The binder covered a surface of the zinc ribbon domain-containing protein from Eubacteriales that had two parts: a helical face mixing nonpolar and charged side chains, and an adjoining set of cysteine-rich loops. All structures and all shifts in binding described here came from computation, and none was checked by experiment.

The target sequence was: MQDKIEKNFSKVQDNIEKGKEKVDNLKSKLDIKKVINEAEVKKTNILLEMGMLTFKKIRSKEINDYSFNEFCDEILELDKIIYESNLNINELETDKRGIFCECGYVANINDKFCVECGRKIQSEDNQVDLKICEHCNNEMDKDSNYCICCGNKLEL

The starting binder, of 82 residues, was: GLEELKEFLKSLDEKTQEAILRIAKLFMPEDEEVKKVKIIEDKELRSKTVIVYMKSGGFMRFYIKYDEDGNLLYAALINWSN

The two are predicted to dock like this:
């Protein structure tokens, strides 16, 4: 009777010790994986900043290396997609909004005069004079200093 | 300048503010004045687009990405006035 009780306590102690060792090893793995993940995130952010600085130097002609041309071409195409998509969103939103009069009334975009106060509504800015960006070929307002599609400085 | 930009960024969490300002320090001319800042959030993509407009007519467009717990993953300047 006494020997059987002692053997059962010894088995319980062994199982507790094995469970504690397994938990300690798993905790150590999780701590190491956290260190690895934190280092990977930091490295990714450094590579992003290197890419931003490199692109700046390419655009300013401090770097003149044809090995970047394909990347620059891809970025330009993405800039065009982003720009054109934003134009489309603005057209949809303009059709729904209306134009604010100085009196506080929201007039229809096609109205020439406010129905509340009688003031003339300037619903269109007649911008027939446009600049063309030499880099992306998009049309920009004649008073723009920079292309909002690709960031290129516009000629006067 | 950078201190002026920080005031416009106050609606953003501190980590995002710090990341934008760190990048802006490298790309923004010291004498630039901020005209306005536009913030566009996409909760589905867990992203923000931050557009800084400067009185010179210049601009900086940042793309900010967050993980599922709301922690900052990265900030990138993806377009700017050259």
């Amino acid at each position: 009777m006494q020997d059987k009780i002692e053997k059962n306590f010894s088995k319980v102690q062994d199982n507790i010790e094995k469970g504690k060792e397994k938990v300690d090893n798993l905790k150590s793995k999780l701590d190491i994986k956290k260190v690895i993940n934190e280092a990977e995130v930091k490295k990714t952010n450094i590579l992003l900043e290197m890419g931003m600085l490199t692109f700046k130097k390419i655009r300013s002609k401090e770097i003149n290396d044809y090995s970047f041309n394909e990347f620059c071409d891809e970025i330009l195409e993405l800039d065009k997609i982003i720009y054109e998509s934003n134009l489309n969103i603005n057209e949809l939103e303009t059709d729904k909004r209306g134009i604010f009069c100085e009196c506080g009334y929201v007039a229809n975009i096609n109205d020439k005069f406010c129905v509340e106060c009688g003031r003339k509504i300037q619903s269109e800015d007649n911008q027939v004079d446009l600049k063309i960006c030499e880099h992306c070929n998009n049309e920009m307002d004649k008073d723009s200093n920079y292309c909002i599609c690709c960031g290129n400085k516009l000629e006067l | 300048g950078l201190e002026e930009l920080k005031e416009f960024l106050k609606s953003l969490d501190e980590k995002t503010q710090e990341a934008i300002l760190r990048i802006a320090k490298l790309f923004m001319p010291e004498d630039e004045e901020v005209k306005k800042v536009k913030i566009i959030e996409d909760k589905e993509l867990r992203s923000k687009t931050v557009i800084v407009y400067m009185k010179s007519g210049g601009f900086m467009r940042f793309y900010i990405k967050y993980d599922e717990d709301g922690n900052l993953l990265y900030a990138a300047l993806i377009n700017w006035s050259n």

The binder's second helix lay against target Glu49, Met52, Leu53 and Lys56, while its fourth strand and tail ran from the helical face to the loops. Each variant was built on the best design so far, the incumbent, and ranked against it for predicted binding. All substitutions were in the binder.

The first variant combined Phe59Ser, Asn79His and Trp80Gln. Phe59 had rested on target Ile148 and Gly151, Asn79 had hydrogen-bonded to the backbone of target Cys149, and Trp80 had lain against target Phe55 and Lys56. The variant ranked far lower. It could not be placed reliably on the target, plausibly because two large aromatic surfaces had been removed together.

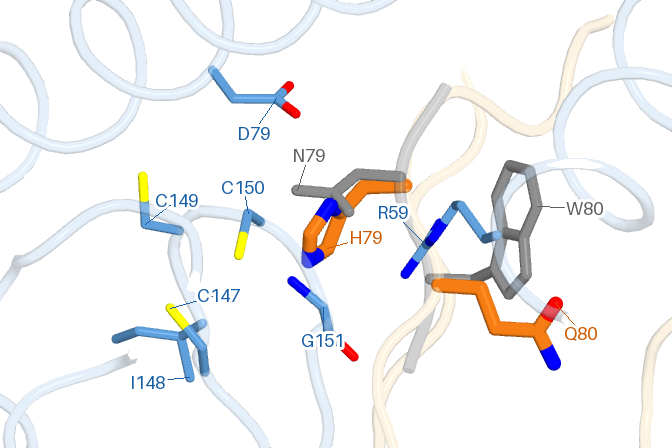
Trp80Gln and Asn79His are overlaid on the earlier pose near target Arg59 and Cys149, with old side chains gray, new ones orange and target residues blue. Each close-up shows one of several predicted models, with close polar atoms joined by dashes; a bond that most other predictions lack is treated as absent in the text.

Ser56Asp, Tyr74Phe and Asn82Gln altered a backbone hydrogen bond partner of target Asn145, a ring on target Leu48, and the terminal residue beside target Arg59 and Gly151. This design ranked higher and became the incumbent. Asp56 and Phe74 kept the old contacts, while Gln82 added hydrogen bonds to the backbone of target Lys56 and Lys153. Its longer side chain may have tied helix and loop together better, although its contribution was not isolated.

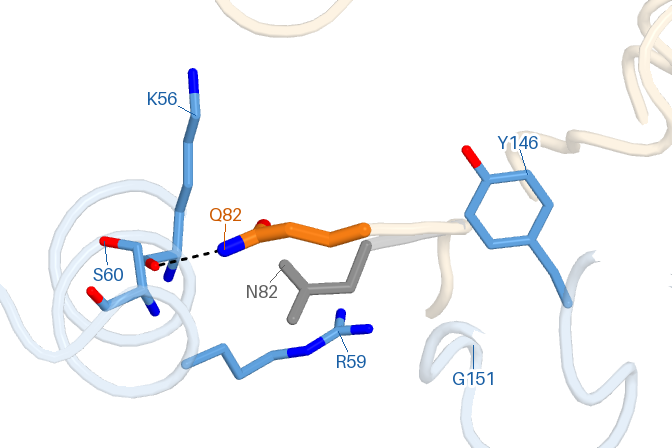
Asn82Gln is shown among target Lys56, Arg59 and Gly151.

Phe27Trp and Phe74Asn replaced rings lying against target Met52 and Lys56, and target Leu48, respectively. The pair ranked lower. Trp27 also reached target Leu53 and Asn74 still met Leu48, but binder Ile23 and Leu26 lost contacts, suggesting that the larger ring displaced its helical neighbours.

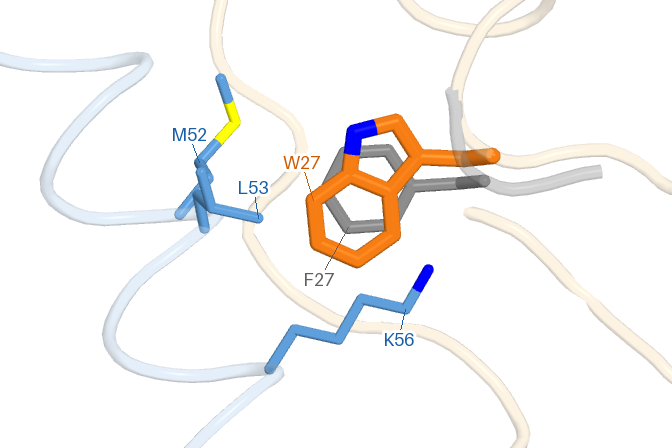
Phe27Trp is shown against target Met52, Leu53 and Lys56.

Phe74Trp, Ile78Val and Gln82Arg changed the ring on target Leu48, a residue grazing target Asp79, and the terminal glutamine. The result ranked far lower. Trp74 and Val78 made much the same contacts. Arg82 bonded to target His135, but gave up the bonds to target Lys56 and Lys153 and brought a positive charge near target Arg59, a likely source of repulsion.

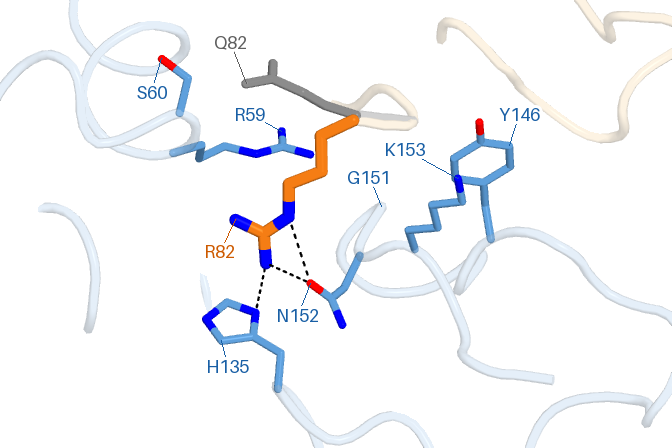
Gln82Arg is shown with target Arg59, His135 and Asn152.

Lys35Leu and Lys36Asn replaced two first-strand lysines that had no persistent contact with the target. The variant ranked higher and took over as incumbent. Leu35 settled against target Arg119, and Asn36 touched target Cys117 and hydrogen-bonded to the backbone of target Glu116. Binder Lys38 and Tyr53 also gained contacts with the loops. Removing positive charge near Arg119 may have let this edge of the sheet approach more closely.

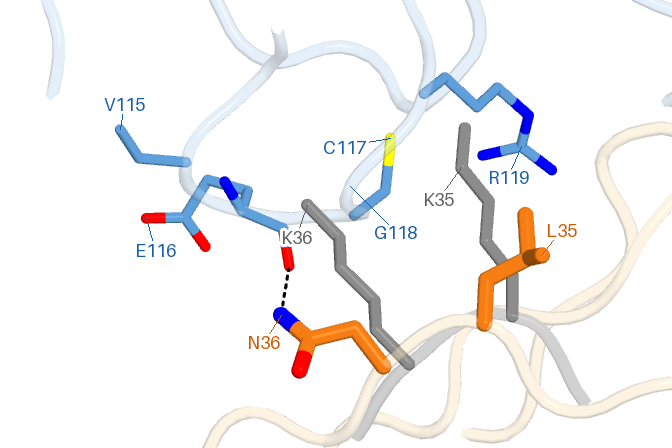
Lys35Leu and Lys36Asn are shown beside target Glu116, Cys117 and Arg119.

Ile23Lys and Ile78Asp put charges where isoleucines had pressed on target Met52 and skimmed target Asp79. Together they ranked far lower. Both positions kept those neighbours, but a lysine against methionine and an aspartate near another aspartate were probably poor matches.

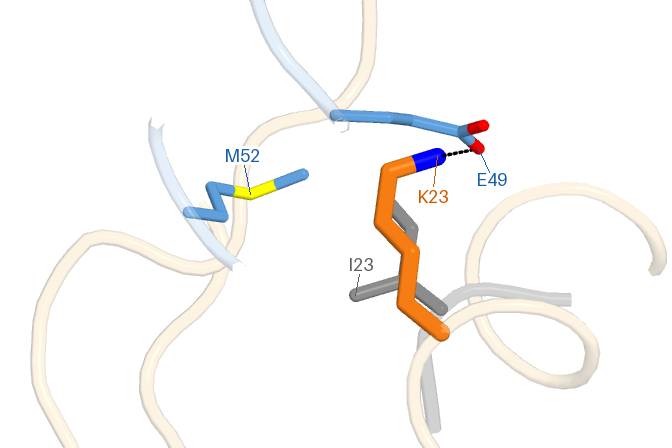
Ile23Lys is shown near target Glu49 and Met52.

Asn36Tyr, Met54Leu and Trp80Phe involved residues that hydrogen-bonded, through backbone atoms, with target Glu116, Arg119 and Arg59, respectively. This combination ranked far lower. Tyr36 and Leu54 lost their bonds, and although Phe80 stayed in place, binder Gln82 let go of target Lys56. The loss was probably shared between the two sites.

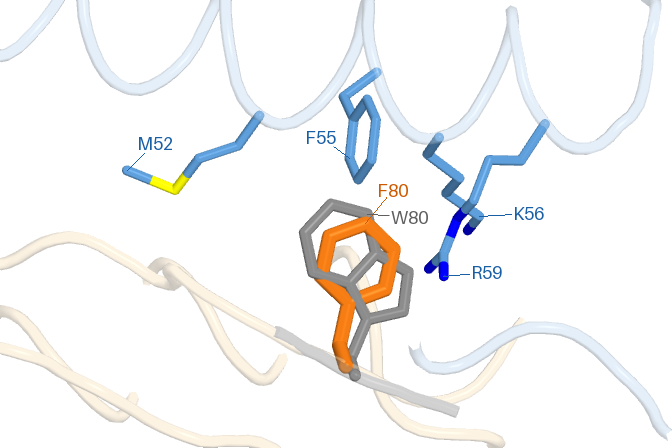
Trp80Phe is shown with target Phe55, Lys56 and Arg59.

In Leu26Gln, Lys38Tyr and Asp56His, the old residues had lain on target Glu49 and Leu53, formed a salt bridge with target Glu116, and bonded to target Asn145. The design ranked lower. Gln26 hydrogen-bonded to Glu49 and His56 kept its bond, but Tyr38 shifted to target Gly104. Binder Tyr53 also left Glu116, so a looser hold on that loop was a plausible cause.

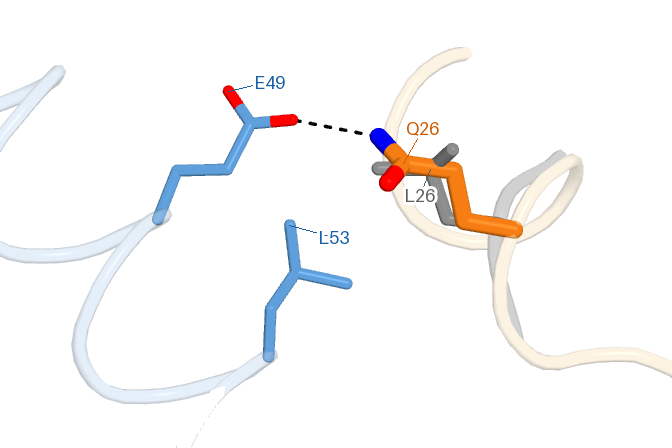
Leu26Gln is shown beside target Glu49 and Leu53.

Arg61Glu and Gln82Asp introduced acids at a marginal contact with target Asn86 and at the terminus bonded to target Lys56, Gly151 and Lys153. The variant ranked far lower, despite new salt bridges from Glu61 to target Arg97 and from Asp82 to target Arg59. The shorter Asp82 lost the bonds to Lys56 and Lys153, and exposed charge pairs may have been inadequate compensation.

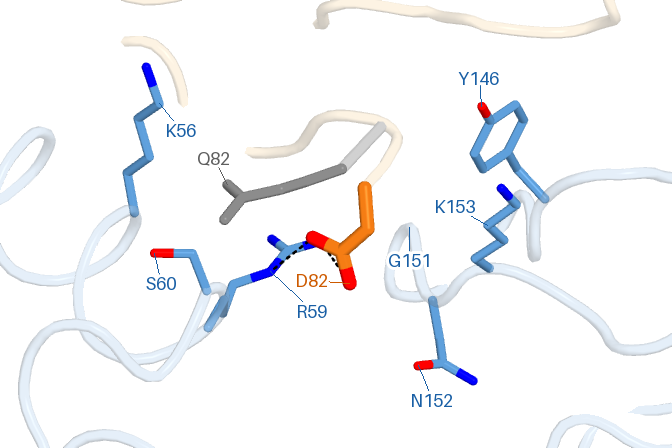
Gln82Asp is shown among target Lys56, Arg59, Gly151 and Lys153.

Phe27Leu, Phe74Trp and Ala76Gly affected the rings on target Met52 and Leu48 and an alanine at the edge of Met52. The outcome was a far lower rank. Leu27 preserved the ring's contacts, but Trp74 came away from Leu48. Tryptophan may have been too bulky there, as both variants carrying it fared badly, and glycine may have weakened the strand.

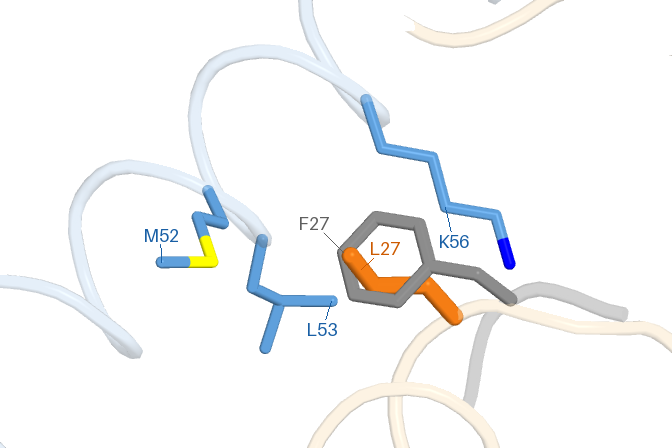
Phe27Leu is shown against target Met52, Leu53 and Lys56.

Lys38His, Gly57Lys and Arg61Ser changed the salt-bridge partner of target Glu116, a glycine close to target Arg119 and Tyr146, and the arginine near target Asn86. This set ranked far lower. His38 and Ser61 made no lasting contact, Lys57 only brushed Tyr146, and binder Tyr53 lost target Glu116 and Cys117. The sheet had apparently loosened from that loop.

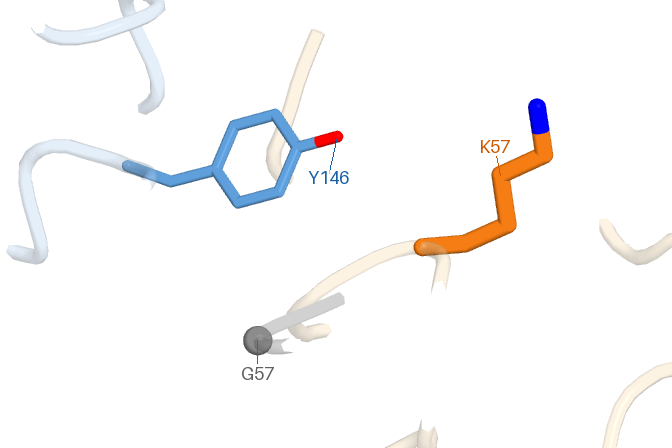
Gly57Lys is shown near target Tyr146, with the old binder overlaid on the new pose.

Leu26Gly, Lys38Arg and Phe74Asn replaced side chains touching target Glu49 and Leu53, Glu116, and Leu48, respectively. The variant ranked about level, and the incumbent stayed. Gly26 kept the backbone bond to target Lys56 and Asn74 still met Leu48, while Arg38 hardly reached Glu116. Neither the leucine, the ring nor the salt bridge therefore seemed indispensable, which pointed to Trp27 in the earlier decline involving Asn74.

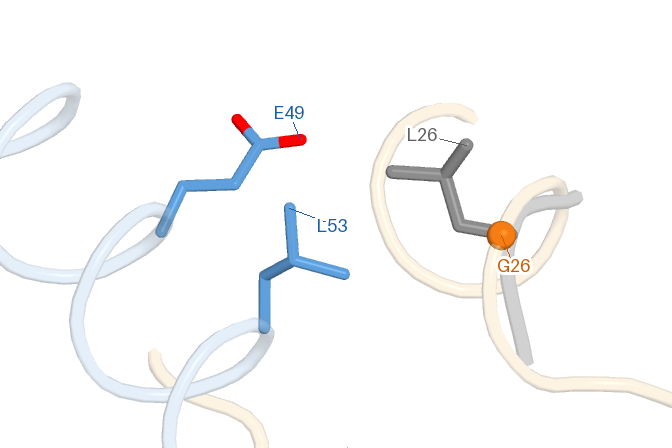
Leu26Gly is shown beside target Glu49 and Leu53.

Leu35Phe, Leu77Trp and Asn79Val altered a contact with target Arg119, a faint one with target Met52, and the hydrogen bond to target Cys149. These substitutions ranked far lower. Both new rings added contact, but Val79, now against target Cys150, could not make the bond, and binder Gln82 left target Lys56. A less well anchored tail was one possible explanation.

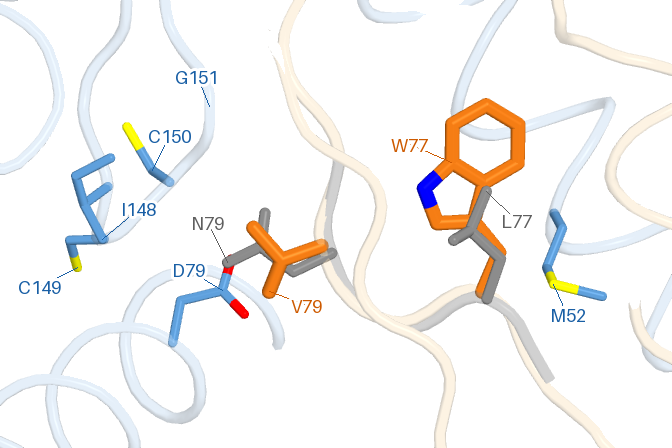
Asn79Val and Leu77Trp are shown with target Met52, Cys149 and Cys150.

Leu73Met and Ala75Val concerned a backbone bond to target Asn45 and slight contacts with Asn45 and target Met52. The rank was essentially unchanged, and neither was retained. Met73 lost the bond and both new residues only skirted the target, suggesting that this end of the strand contributed little.

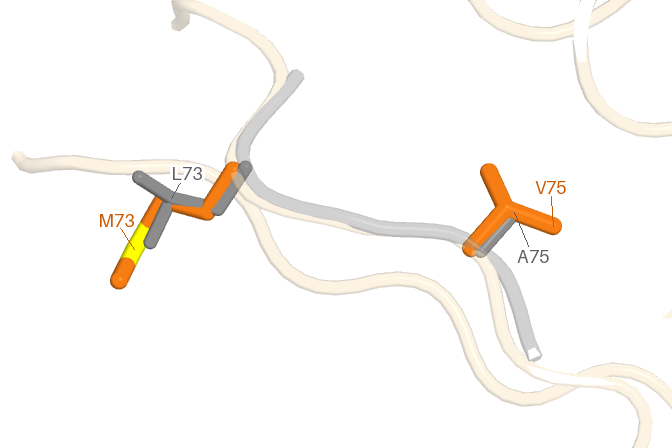
Leu73Met and Ala75Val are shown, with no target residue close enough to be drawn.

Leu26Ala, Arg61Glu and Ala76Ile changed the leucine on target Glu49 and Leu53 and light contacts with target Asn86 and Met52. The design ranked far lower. Ala26 kept its backbone bond, Ile76 pressed on Met52, and Glu61 found no stable partner. Since glycine had been tolerated at position 26, suspicion fell on the other two substitutions or on the loop contacts lost by binder Lys38 and Tyr53.

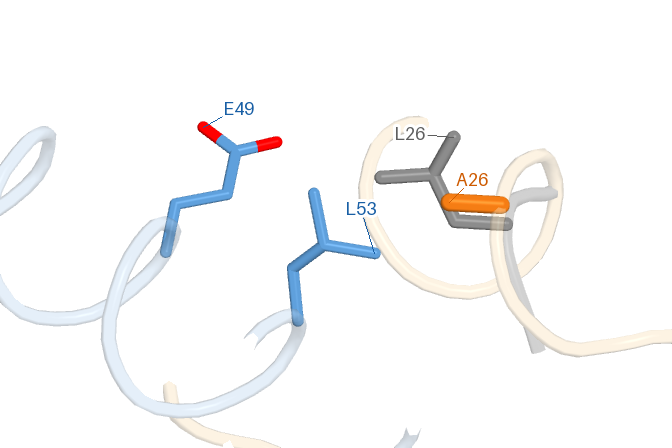
Leu26Ala is shown near target Glu49 and Leu53.

Leu26Ile and Phe27Ala reshaped the helical patch covering target Glu49, Met52, Leu53 and Lys56. The pair ranked on a par with the incumbent and was not adopted. Ala27 lost the ring's contacts, while Ile26 leaned on Lys56 and binder Leu77 met Met52. Either these compensated, or the ring had mattered less than its contacts implied.

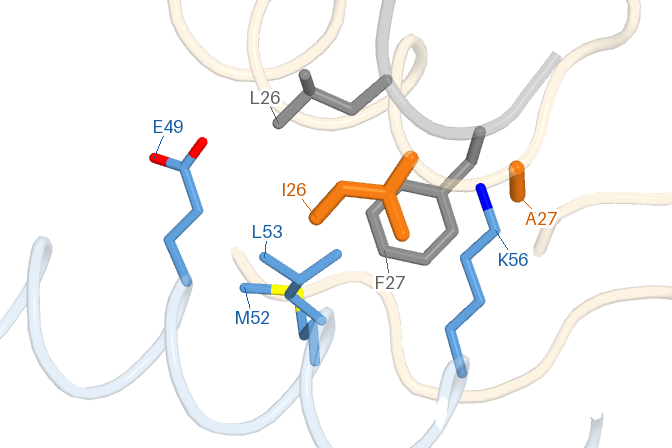
Leu26Ile and Phe27Ala are shown with target Met52, Leu53 and Lys56.

Lys55Arg and Gln82Gly altered a fleeting contact with target Arg119 and the glutamine lying on target Lys56 and Arg59. This variant ranked lower. Arg55 did not engage the target, and Gly82 retained only the backbone bond to target Gly151, consistent with a useful role for the glutamine side chain.

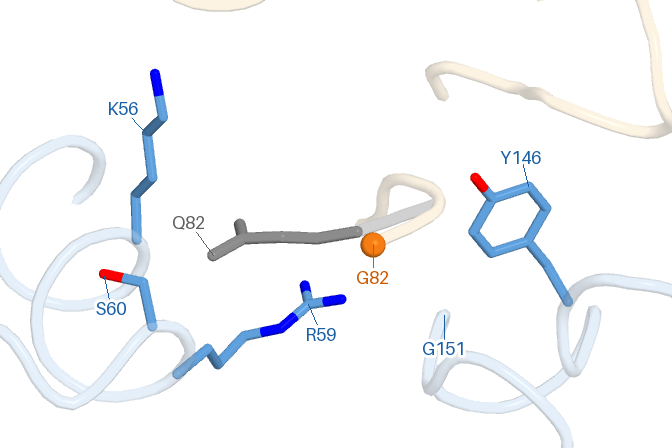
Gln82Gly is shown with target Lys56, Arg59 and Gly151.

Leu26Tyr, Leu35Met and Trp80Ser replaced side chains resting on target Glu49 and Leu53, Arg119, and Phe55 and Lys56, respectively. The combination ranked lower. Tyr26 and Ser80 kept only backbone bonds, and Met35 lost Arg119. Reduced nonpolar contact was the likely reason.

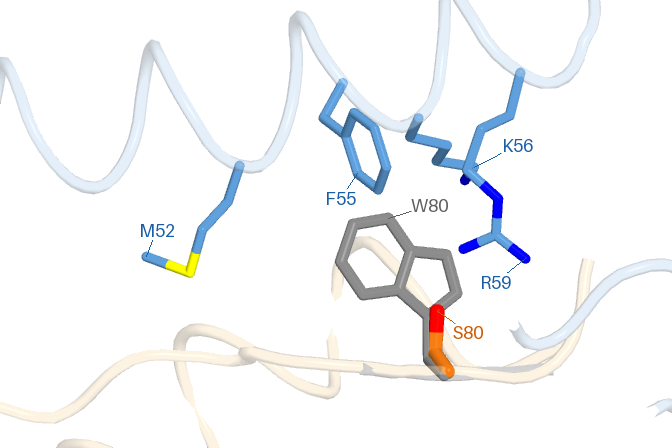
Trp80Ser is shown near target Phe55, Lys56 and Arg59.

The best design overall carried Lys35Leu, Lys36Asn, Ser56Asp, Tyr74Phe and Asn82Gln. It ranked far higher than the start in predicted binding, and its interface was modelled with confidence.

Its sequence was: GLEELKEFLKSLDEKTQEAILRIAKLFMPEDEEVLNVKIIEDKELRSKTVIVYMKDGGFMRFYIKYDEDGNLLFAALINWSQ

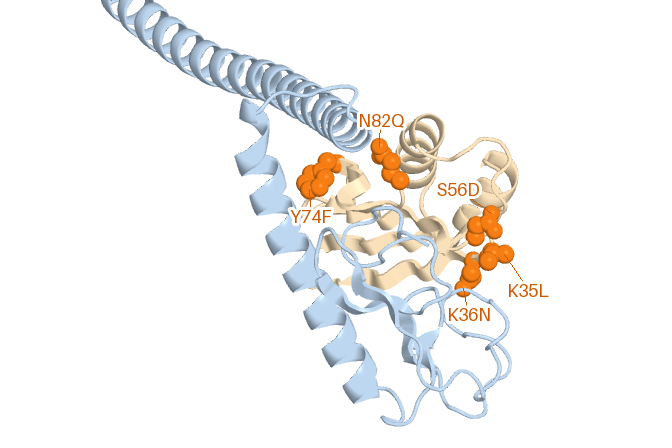
The final complex is shown with the target pale blue, the binder pale orange and side chains that differ from the start as orange spheres.

The predictions favored a binder that held both the helical face and the loops, although grouped substitutions left each position's role an inference. At the tail, they favored an amide at 79 for the backbone of target Cys149, tryptophan at 80 over target Phe55 and Lys56, and a long, neutral glutamine at 82 linking Lys56 to the loop. On the sheet, they favored leucine at 35 against target Arg119, asparagine at 36 for the backbone of target Glu116, Tyr53 and Met54 on that same loop, and Phe59 over target Ile148. Position 23 appeared to want a nonpolar side chain against target Met52, whereas 26, 27 and 74 tolerated smaller residues, and 73 and 75 conservative changes. The features to avoid were tryptophan at 27 or 74, charge at 23, 78 or 82, and loss of the hydrogen bonds at 36 or 79. Arg61 was also best left alone, since every variant replacing it ranked far lower, for reasons its slight contact did not explain.